# Shaping an antibody interface against undecaprenyl-diphosphate phosphatase

The target, undecaprenyl-diphosphate phosphatase from Alteromonadales: MLLVKITQLDHAIFKGLFKPNAPKWWQHLFVNLSRTGDGVVYLIFASWLLYQNDNNSLLMLNVLLLGFAIERPLYYLFKNLFKRTRPCNWQGGFSYIKPSDQFSLPSGHSAAAWLFATVLGFFYPQLWPLLMLWASSVAVSRVMLGVHYPVDIILGSIMGYGCAHLSLQITGAL

The starting antibody Fv: VH: DVQLQESGPSLVKPSQTLSLTCSVTGDSISALFWSWIRKFPGNRLEYMGYVLLFGQAIYNPSLKSRISITRDTSKNQYYLDLNSVTTEDTATYYCANVHFDYWGQGTLVTVSA VL: DIVLTQSPATLSVTPGNSVSLSCRASQSVGTRLHWYQQKSHESPRLLIKAATTLESGIPSRFSGSGSGTDFTLSINSVETEDFGMYFCQQHYLDLITFGGGTKLEIK

Backbone model:
């Protein structure tokens, strides 16, 4: 009963947000925004932290590495547990990008972006508003590009935040 | 239960390197991060540094120029090397986990000629 | 660096009475303040974590309070086994500092 109502609302919100005939500038905007949350960005940042080699950088690197080591198995577990069909894979469905895998729930970009933003927000509290804005923008871009429902983004964000917080506790930083 | 045991020399001459070993037995999640702390004769505690999960070490800035903390995961051991010691480095040295809920017994190291 | 100032340096008490030990931080540490007991010739023992949370196996006569910069460890009805050194400690990100300690001794 409740899960069916949530699914119906989720599909309705997606239909209201997704623009199947968006102009090219709109498409480029969200594609580029989504790309800022790609794995290579996190790898470049990790390399920068190793180069800095000070106490804060090394601690942050270890928190991020552990956070992703928790998040990645959970991501694959939930993908294969729920097996939710993506919006673009329904009959008559469409997306502006090719999805990375078969299942919709949860959003990997959303989880990764929120994990990253949460960790950095703990180390640099003054940047927290910008990090939240960036992580939310990356997450929303996945809906606008047609590959995820809003619930996928919300649950991905919660998972990413939770994994970041757990990593901070395990490492002793929090 | 996690158990920690410090070992090494009890007497070191000035200008030499103080080398200690922490042996860890009993596995737990809290055994992933180990630190070195010392207690001076006046009961002042000072953290020295610790090794992170992925092998990097974090040091007290006051010691950074002469301290090295390493580990050997195959032996489940953590090592402290403190270079160029002086009599002011005389203290009881402890190993402990990052949450400080597991401590070794401590080993007194005296630095004197 | 964050400096933790403990007061008093020495506290003399008759068993059965209650005492409070103070720890003041030079800047806010939120609730990330921990309390340790060290008896003669023993290793430190964690009593209170996160300012108020009693560690497993620690008697309920110990309690902690405070946040920000001012923290208190309270011992209700001190027992003879409670005499020794008490330290506060903070750990936030890469910052780890200990207080100077309070010696609890028999009056």
């Amino acid at each position: 009963m409740l899960l069916v109502k949530i699914t119906q609302l989720d599909h309705a919100i997606f239909k209201g947000l997704f623009k199947p005939n968006a102009p090219k500038w709109w498409q480029h905007l969200f594609v580029n925004l989504s790309r800022t949350g790609d794995g290579v960005v996190y790898l470049i940042f990790a390399s920068w932290l190793l180069y800095q080699n000070d106490n804060n950088s090394l601690l942050m690197l270890n928190v991020l590495l552990l956070g992703f080591a928790i998040e990645r198995p959970l991501y694959y577990l939930f993908k294969n547990l729920f097996k939710r069909t993506r919006p673009c894979n329904w009959q008559g469905g469409f997306s502006y990008i090719k999805p990375s895998d078969q299942f919709s729930l949860p959003s990997g970009h959303s989880a990764a972006a929120w994990l990253f933003a949460t960790v950095l927000g703990f180390f640099y509290p003054q940047l927290w508003p910008l990090l939240m804005l960036w992580a939310s923008s990356v997450a929303v871009s996945r809906v606008m590009l047609g590959v995820h429902y809003p619930v996928d983004i919300i649950l991905g964000s919660i998972m990413g935040y939770g994994c970041a917080h757990l990593s901070l506790q395990i490492t002793g930083a929090l | 239960d996690v158990q920690l045991q410090e070992s090494g020399p009890s007497l070191v001459k000035p200008s030499q390197t103080l080398s200690l070993t922490c042996s860890v037995t009993g596995d737990s999640i809290s055994a992933l991060f180990w630190s070195w702390i010392r207690k001076f004769p006046g009961n002042r505690l000072e953290y020295m540094g610790y090794v992170l999960l992925f092998g990097q070490a974090i040091y007290n800035p006051s010691l950074k120029s002469r301290i090295s903390i390493t580990r050997d995961t195959s032996k489940n051991q953590y090592y402290l090397d403190l270079n160029s010691v002086t009599t002011e480095d005389t203290a009881t040295y402890y190993c402990a986990n990052v949450h400080f809920d597991y401590w070794g017994q401590g080993t007194l190291v005296t630095v004197s000629a | 660096d964050i400096v933790l100032t403990q007061s008093p340096a020495t506290l003399s008490v008759t068993p059965g009475n209650s005492v409070s030990l103070s720890c003041r931080a030079s800047q806010s540490v939120g609730t990330r303040l921990h309390w340790y007991q060290q008896k003669s010739h023993e290793s430190p023992r964690l009593l209170i974590k996160a300012a108020t949370t009693l560690e497993s196996g620690i008697p309920s006569r110990f309690s902690g309070s405070g946040s920000g910069t001012d923290f208190t460890l309270s011992i209700n009805s001190v027992e003879t086994e409670d005499f020794g050194m008490y330290f506060c400690q903070q750990h936030y990100l890469d910052l780890i500092t200990f207080g100077g300690g309070t010696k609890l001794e028999i009056k």

The target site joins a leucine-rich helical surface around Asn62 with Phe122, Phe123 and the C-terminal residues. Numbering runs sequentially along each chain. Every structure and binding effect here is computed, not measured. Each variant is compared with the reference, the best design so far.

## CDR-H2 and its neighbours

Would the antibody bind better or worse after heavy-chain Ile58 to His and light-chain Tyr92 to Trp?

Prediction: Far worse. In the reference, Ile58 rests against target Asn55 and Leu59, and Tyr92 hydrogen-bonds to the target's Phe122 backbone. The variant cannot be placed reliably, so contacts offer no explanation.

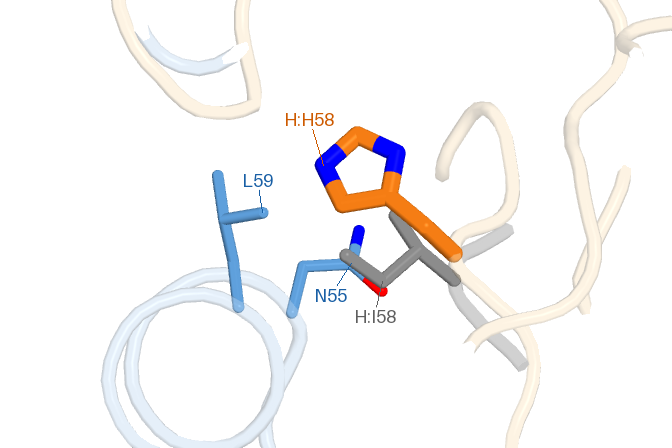
Heavy-chain Ile58 to His, with the old side chain gray, the new one orange, and target Asn55 and Leu59 blue. Dashes in these pictures mark polar contacts in a single prediction; some don't hold up in repeat predictions, and the text doesn't count them.

What verdict would you give heavy-chain Phe33 to Glu and Gln56 to Phe, with light-chain Tyr92 to Phe?

Prediction: Favourable; binding goes up. Position 56 trades its hydrogen bond to target Asn62 for wider packing on Leu50, Leu58 and Leu61, a plausible home for an aromatic ring. Glu33 leaves target Ile170 but bonds to Asn62, perhaps compensating. Phe92 loses tyrosine's hydrogen bond. This variant becomes the reference.

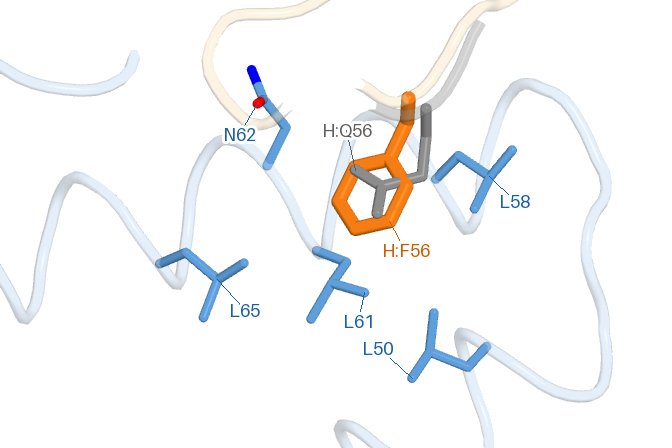
Heavy-chain Gln56 to Phe among target Leu50, Leu58, Leu61 and Asn62.

What happens to binding with heavy-chain Glu33 to Met, Leu52 to Phe and Tyr59 to Lys?

Prediction: It probably deteriorates. Target Asn62 loses its hydrogen bonds to Glu33 and the heavy-chain backbone at 53 and 54. Phe52 loses target Leu58, and its bulk may shift the loop. Lys59 keeps the backbone bond to target Asn55.

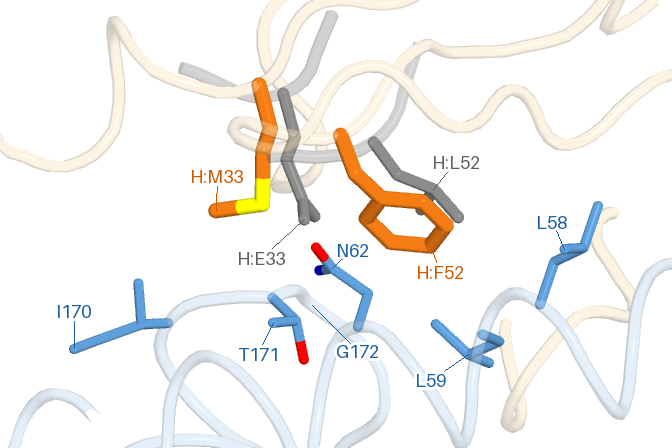
Heavy-chain Leu52 to Phe and Glu33 to Met near target Leu59, Asn62 and Thr171.

Is binding preserved with heavy-chain Leu52 to Asp and light-chain Leu93 to Ile?

Prediction: No, it is greatly reduced. Leu52 normally touches target Leu58, Leu59 and Asn62, while Leu93 meets target Phe123 and Ala173. No dependable complex emerges, though burying a charge beside leucines could be costly.

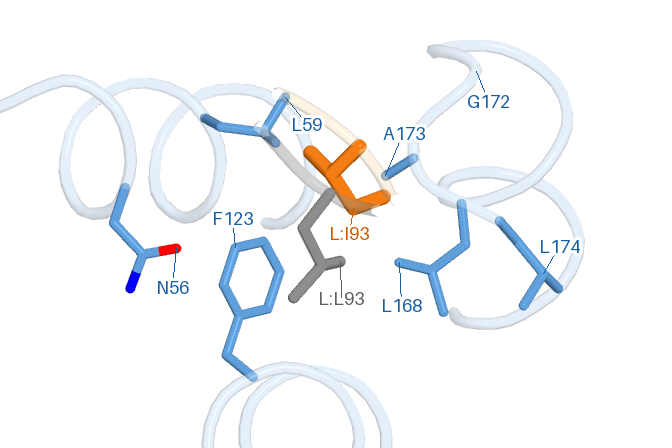
Light-chain Leu93 to Ile, overlaid on the reference pose near target Phe123 and Ala173.

Would binding be better or worse after heavy-chain Leu52 to Val and Phe54 to Asn, with light-chain Leu93 to Ser?

Prediction: Much worse, apparently. Each substitution shrinks a hydrophobic side chain at the interface, including the ring covering target Leu65 and Leu66. Lost packing is a reasonable guess, but the variant's placement is uncertain.

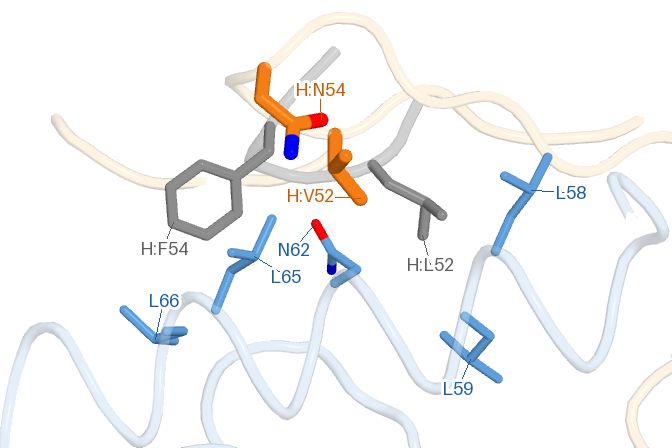
Heavy-chain Phe54 to Asn and Leu52 to Val, overlaid on the reference pose near target Leu59, Asn62 and Leu65.

## The target's helical face and C-terminus

How would you judge heavy-chain Leu53 to Phe and Val98 to Gly?

Prediction: Strongly unfavourable; binding falls steeply. Phe53 retains leucine's contacts with target Asn62 and Leu66. Gly98 gives up valine's packing on target Thr171 and Gly172, and nearby hydrogen bonds to target Gln169 and Gly172 disappear, suggesting a looser hold on the C-terminus.

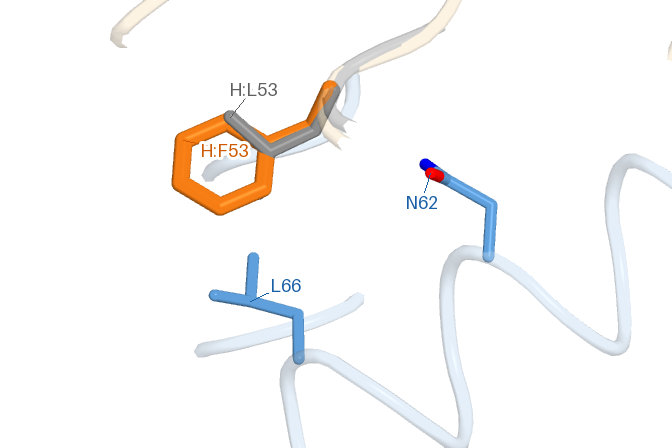
Heavy-chain Leu53 to Phe beside target Asn62 and Leu66.

What happens when the antibody carries heavy-chain Leu53 to Met, Phe54 to Tyr and Tyr59 to Leu?

Prediction: Binding probably weakens. Met53 still touches target Leu66 but loses the backbone bond to Asn62. Tyr54 and Leu59 keep their backbone bonds, although Tyr54 stops packing against Asn62. A poorer fit there may contribute.

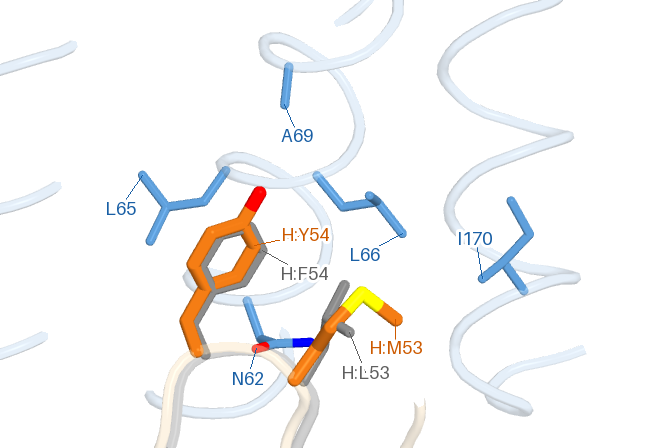
Heavy-chain Phe54 to Tyr and Leu53 to Met near target Asn62, Leu65 and Leu66.

Does binding survive heavy-chain Phe54 to Thr and light-chain His91 to Lys?

Prediction: It survives and improves. Thr54 keeps the backbone bond to target Asn62 but leaves Leu65 and Leu66. Lys91 keeps histidine's bond to the target's Gly172 backbone, without its packing. These contacts do not explain the gain. Both substitutions enter the reference.

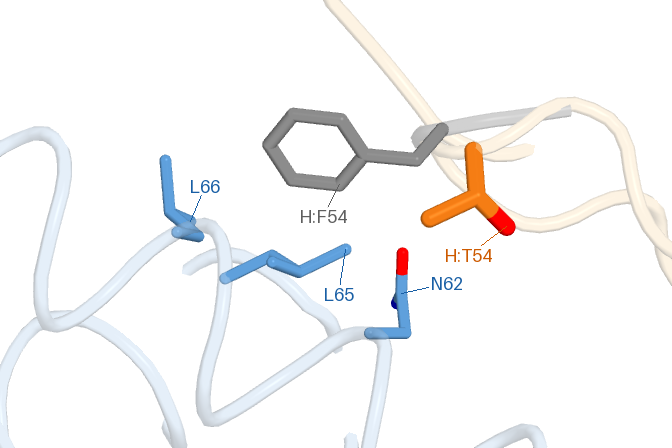
Heavy-chain Phe54 to Thr beside target Asn62, Leu65 and Leu66.

## CDR-L3 and the heavy-chain loops

Would binding be better or worse after heavy-chain Glu33 to Ile and Tyr50 to Ser, with light-chain Leu93 to Lys?

Prediction: Neither, it should be similar. Ile33 cannot hydrogen-bond to target Asn62, and Ser50 drops only glancing contacts. Lys93 adds bonds to the target backbone at Phe122 and Phe123, possibly offsetting the loss. The reference stays.

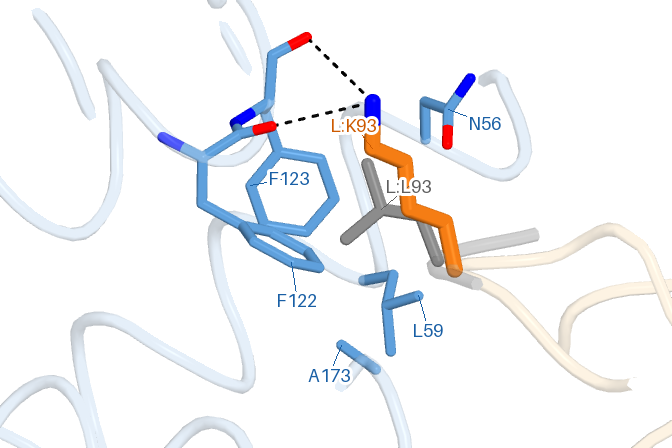
Light-chain Leu93 to Lys near target Phe122, Phe123 and Ala173.

What is your verdict on heavy-chain Phe56 to Pro and His99 to Asp, with light-chain Phe92 to Tyr?

Prediction: Very unfavourable; binding drops sharply. Pro56 keeps target Leu58 but loses Leu50, Asp99 lacks histidine's bond to the target's Gln169 backbone, and Tyr92 leaves target Leu174 and merely grazes Phe122. Losses in separate loops may add up.

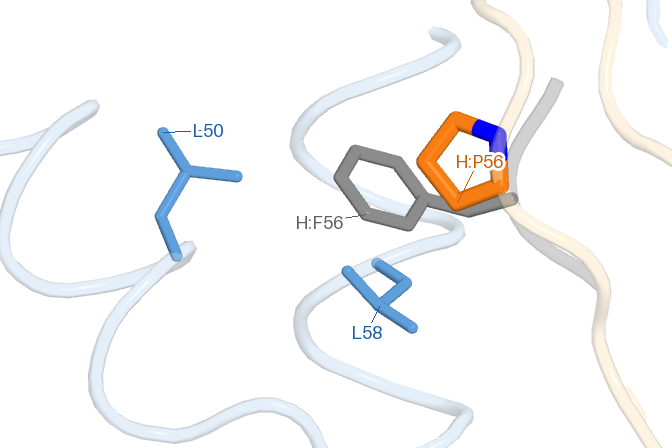
Heavy-chain Phe56 to Pro beside target Leu50 and Leu58.

How does binding respond to heavy-chain Tyr50 to Asp and Thr54 to Phe, with light-chain Asp94 to Thr?

Prediction: It probably improves. Phe54 again covers target Leu65 and Leu66, and neighbouring Phe56 packs more widely. Thr94 keeps target Asn55, reaches Leu59 and hydrogen-bonds to Asn56, which suits its part-polar, part-hydrophobic side chain. Asp50 sheds only marginal contacts. Broader coverage may explain the gain, and this variant becomes the reference.

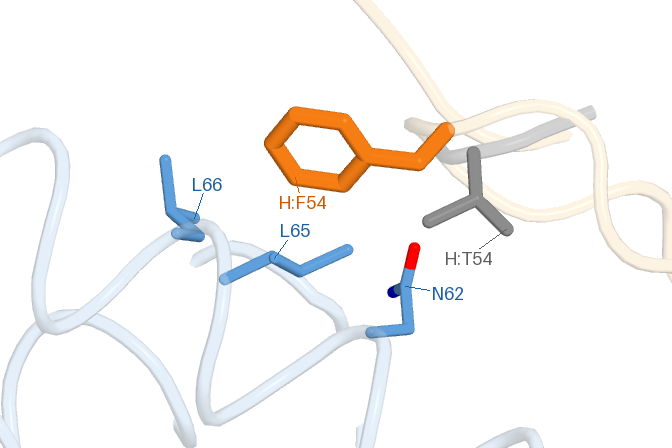
Heavy-chain Thr54 to Phe beside target Asn62, Leu65 and Leu66.

## Target Asn62 and the surrounding leucines

Is binding preserved with heavy-chain Glu33 to Ile, Leu52 to Glu and Leu53 to Met?

Prediction: No, it is severely reduced. Glu52 loses leucine's contact with target Leu59, and target Asn62 loses its hydrogen bonds to heavy-chain positions 33, 53 and 54. A charge beside the leucines may disturb this network.

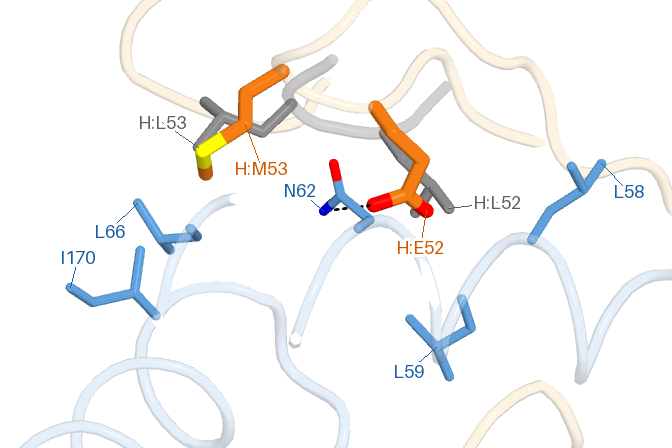
Heavy-chain Leu52 to Glu and Leu53 to Met near target Leu59, Asn62 and Leu66.

Would the antibody bind better or worse after heavy-chain Phe54 to Trp and Phe56 to Leu?

Prediction: Worse, apparently. Trp54 retains target Leu65 but loses Asn62 and Leu66, while Leu56 only brushes leucines that phenylalanine covers. One side chain may be too large, the other too small.

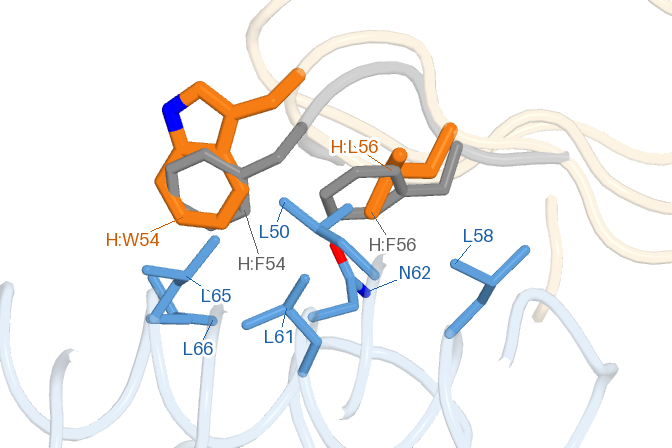
Heavy-chain Phe56 to Leu and Phe54 to Trp near target Leu58, Asn62 and Leu65.

What verdict would you give heavy-chain Phe56 to Gln and light-chain Thr94 to Asp?

Prediction: Unfavourable; binding goes down. Gln56 bonds to target Asn62, which loses its bond to heavy-chain Glu33, and no longer covers target Leu50, Leu61 or Leu65. Asp94 bonds to target Asn55 but leaves Asn56 and Leu59. The new bonds seem not to repay the lost packing.

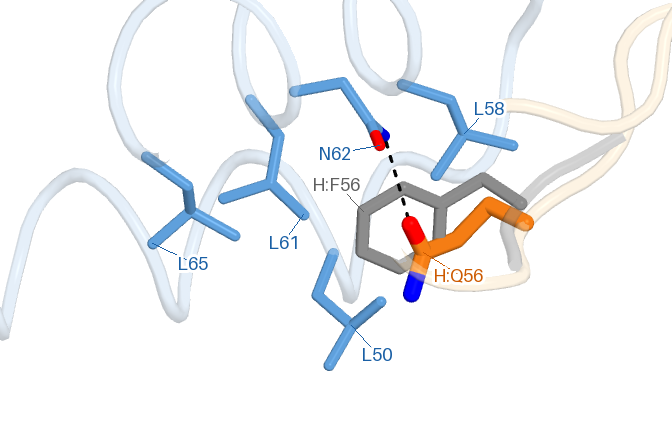
Heavy-chain Phe56 to Gln among target Leu50, Leu58, Leu61, Asn62 and Leu65.

## The whole interface

The best design carries heavy-chain Glu33, Asp50 and Phe56 with light-chain Lys91, Phe92 and Thr94, and is predicted to bind far better than the start.

Its sequence: VH: DVQLQESGPSLVKPSQTLSLTCSVTGDSISALEWSWIRKFPGNRLEYMGDVLLFGFAIYNPSLKSRISITRDTSKNQYYLDLNSVTTEDTATYYCANVHFDYWGQGTLVTVSA VL: DIVLTQSPATLSVTPGNSVSLSCRASQSVGTRLHWYQQKSHESPRLLIKAATTLESGIPSRFSGSGSGTDFTLSINSVETEDFGMYFCQQKFLTLITFGGGTKLEIK

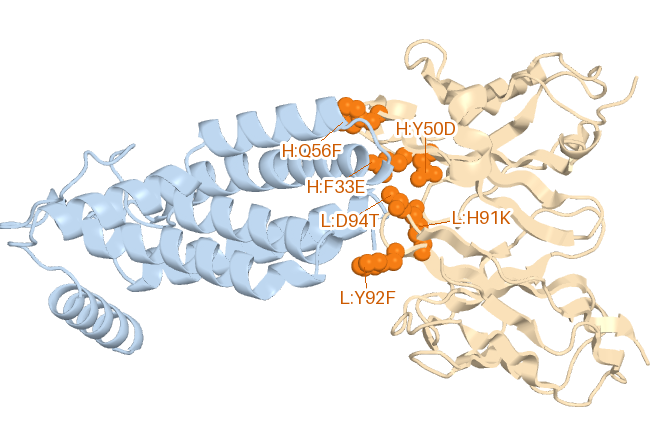
The final complex, with the target pale blue, the antibody pale orange and side chains that differ from the start as orange spheres.

Because substitutions always come in groups, individual preferences are inferences. The predictions favour hydrogen bonds to target Asn62 from heavy-chain Glu33 and the backbone at 53 and 54, surrounded by hydrophobic Leu52, Leu53, Phe54 and Phe56. There is some latitude, since Thr54 appears in an improved variant and Ile33 in a neutral one.

Elsewhere they favour small, uncharged light-chain Thr94 beside target Asn56 and Leu59, light-chain Leu93 or Lys93 against target Phe123, and heavy-chain His99 bonding to the target's C-terminal backbone. They argue against an acidic or resized side chain at heavy-chain 52, losing the ring at 56, glycine at 98, and changes that pull the CDR-H2 backbone away from target Asn62.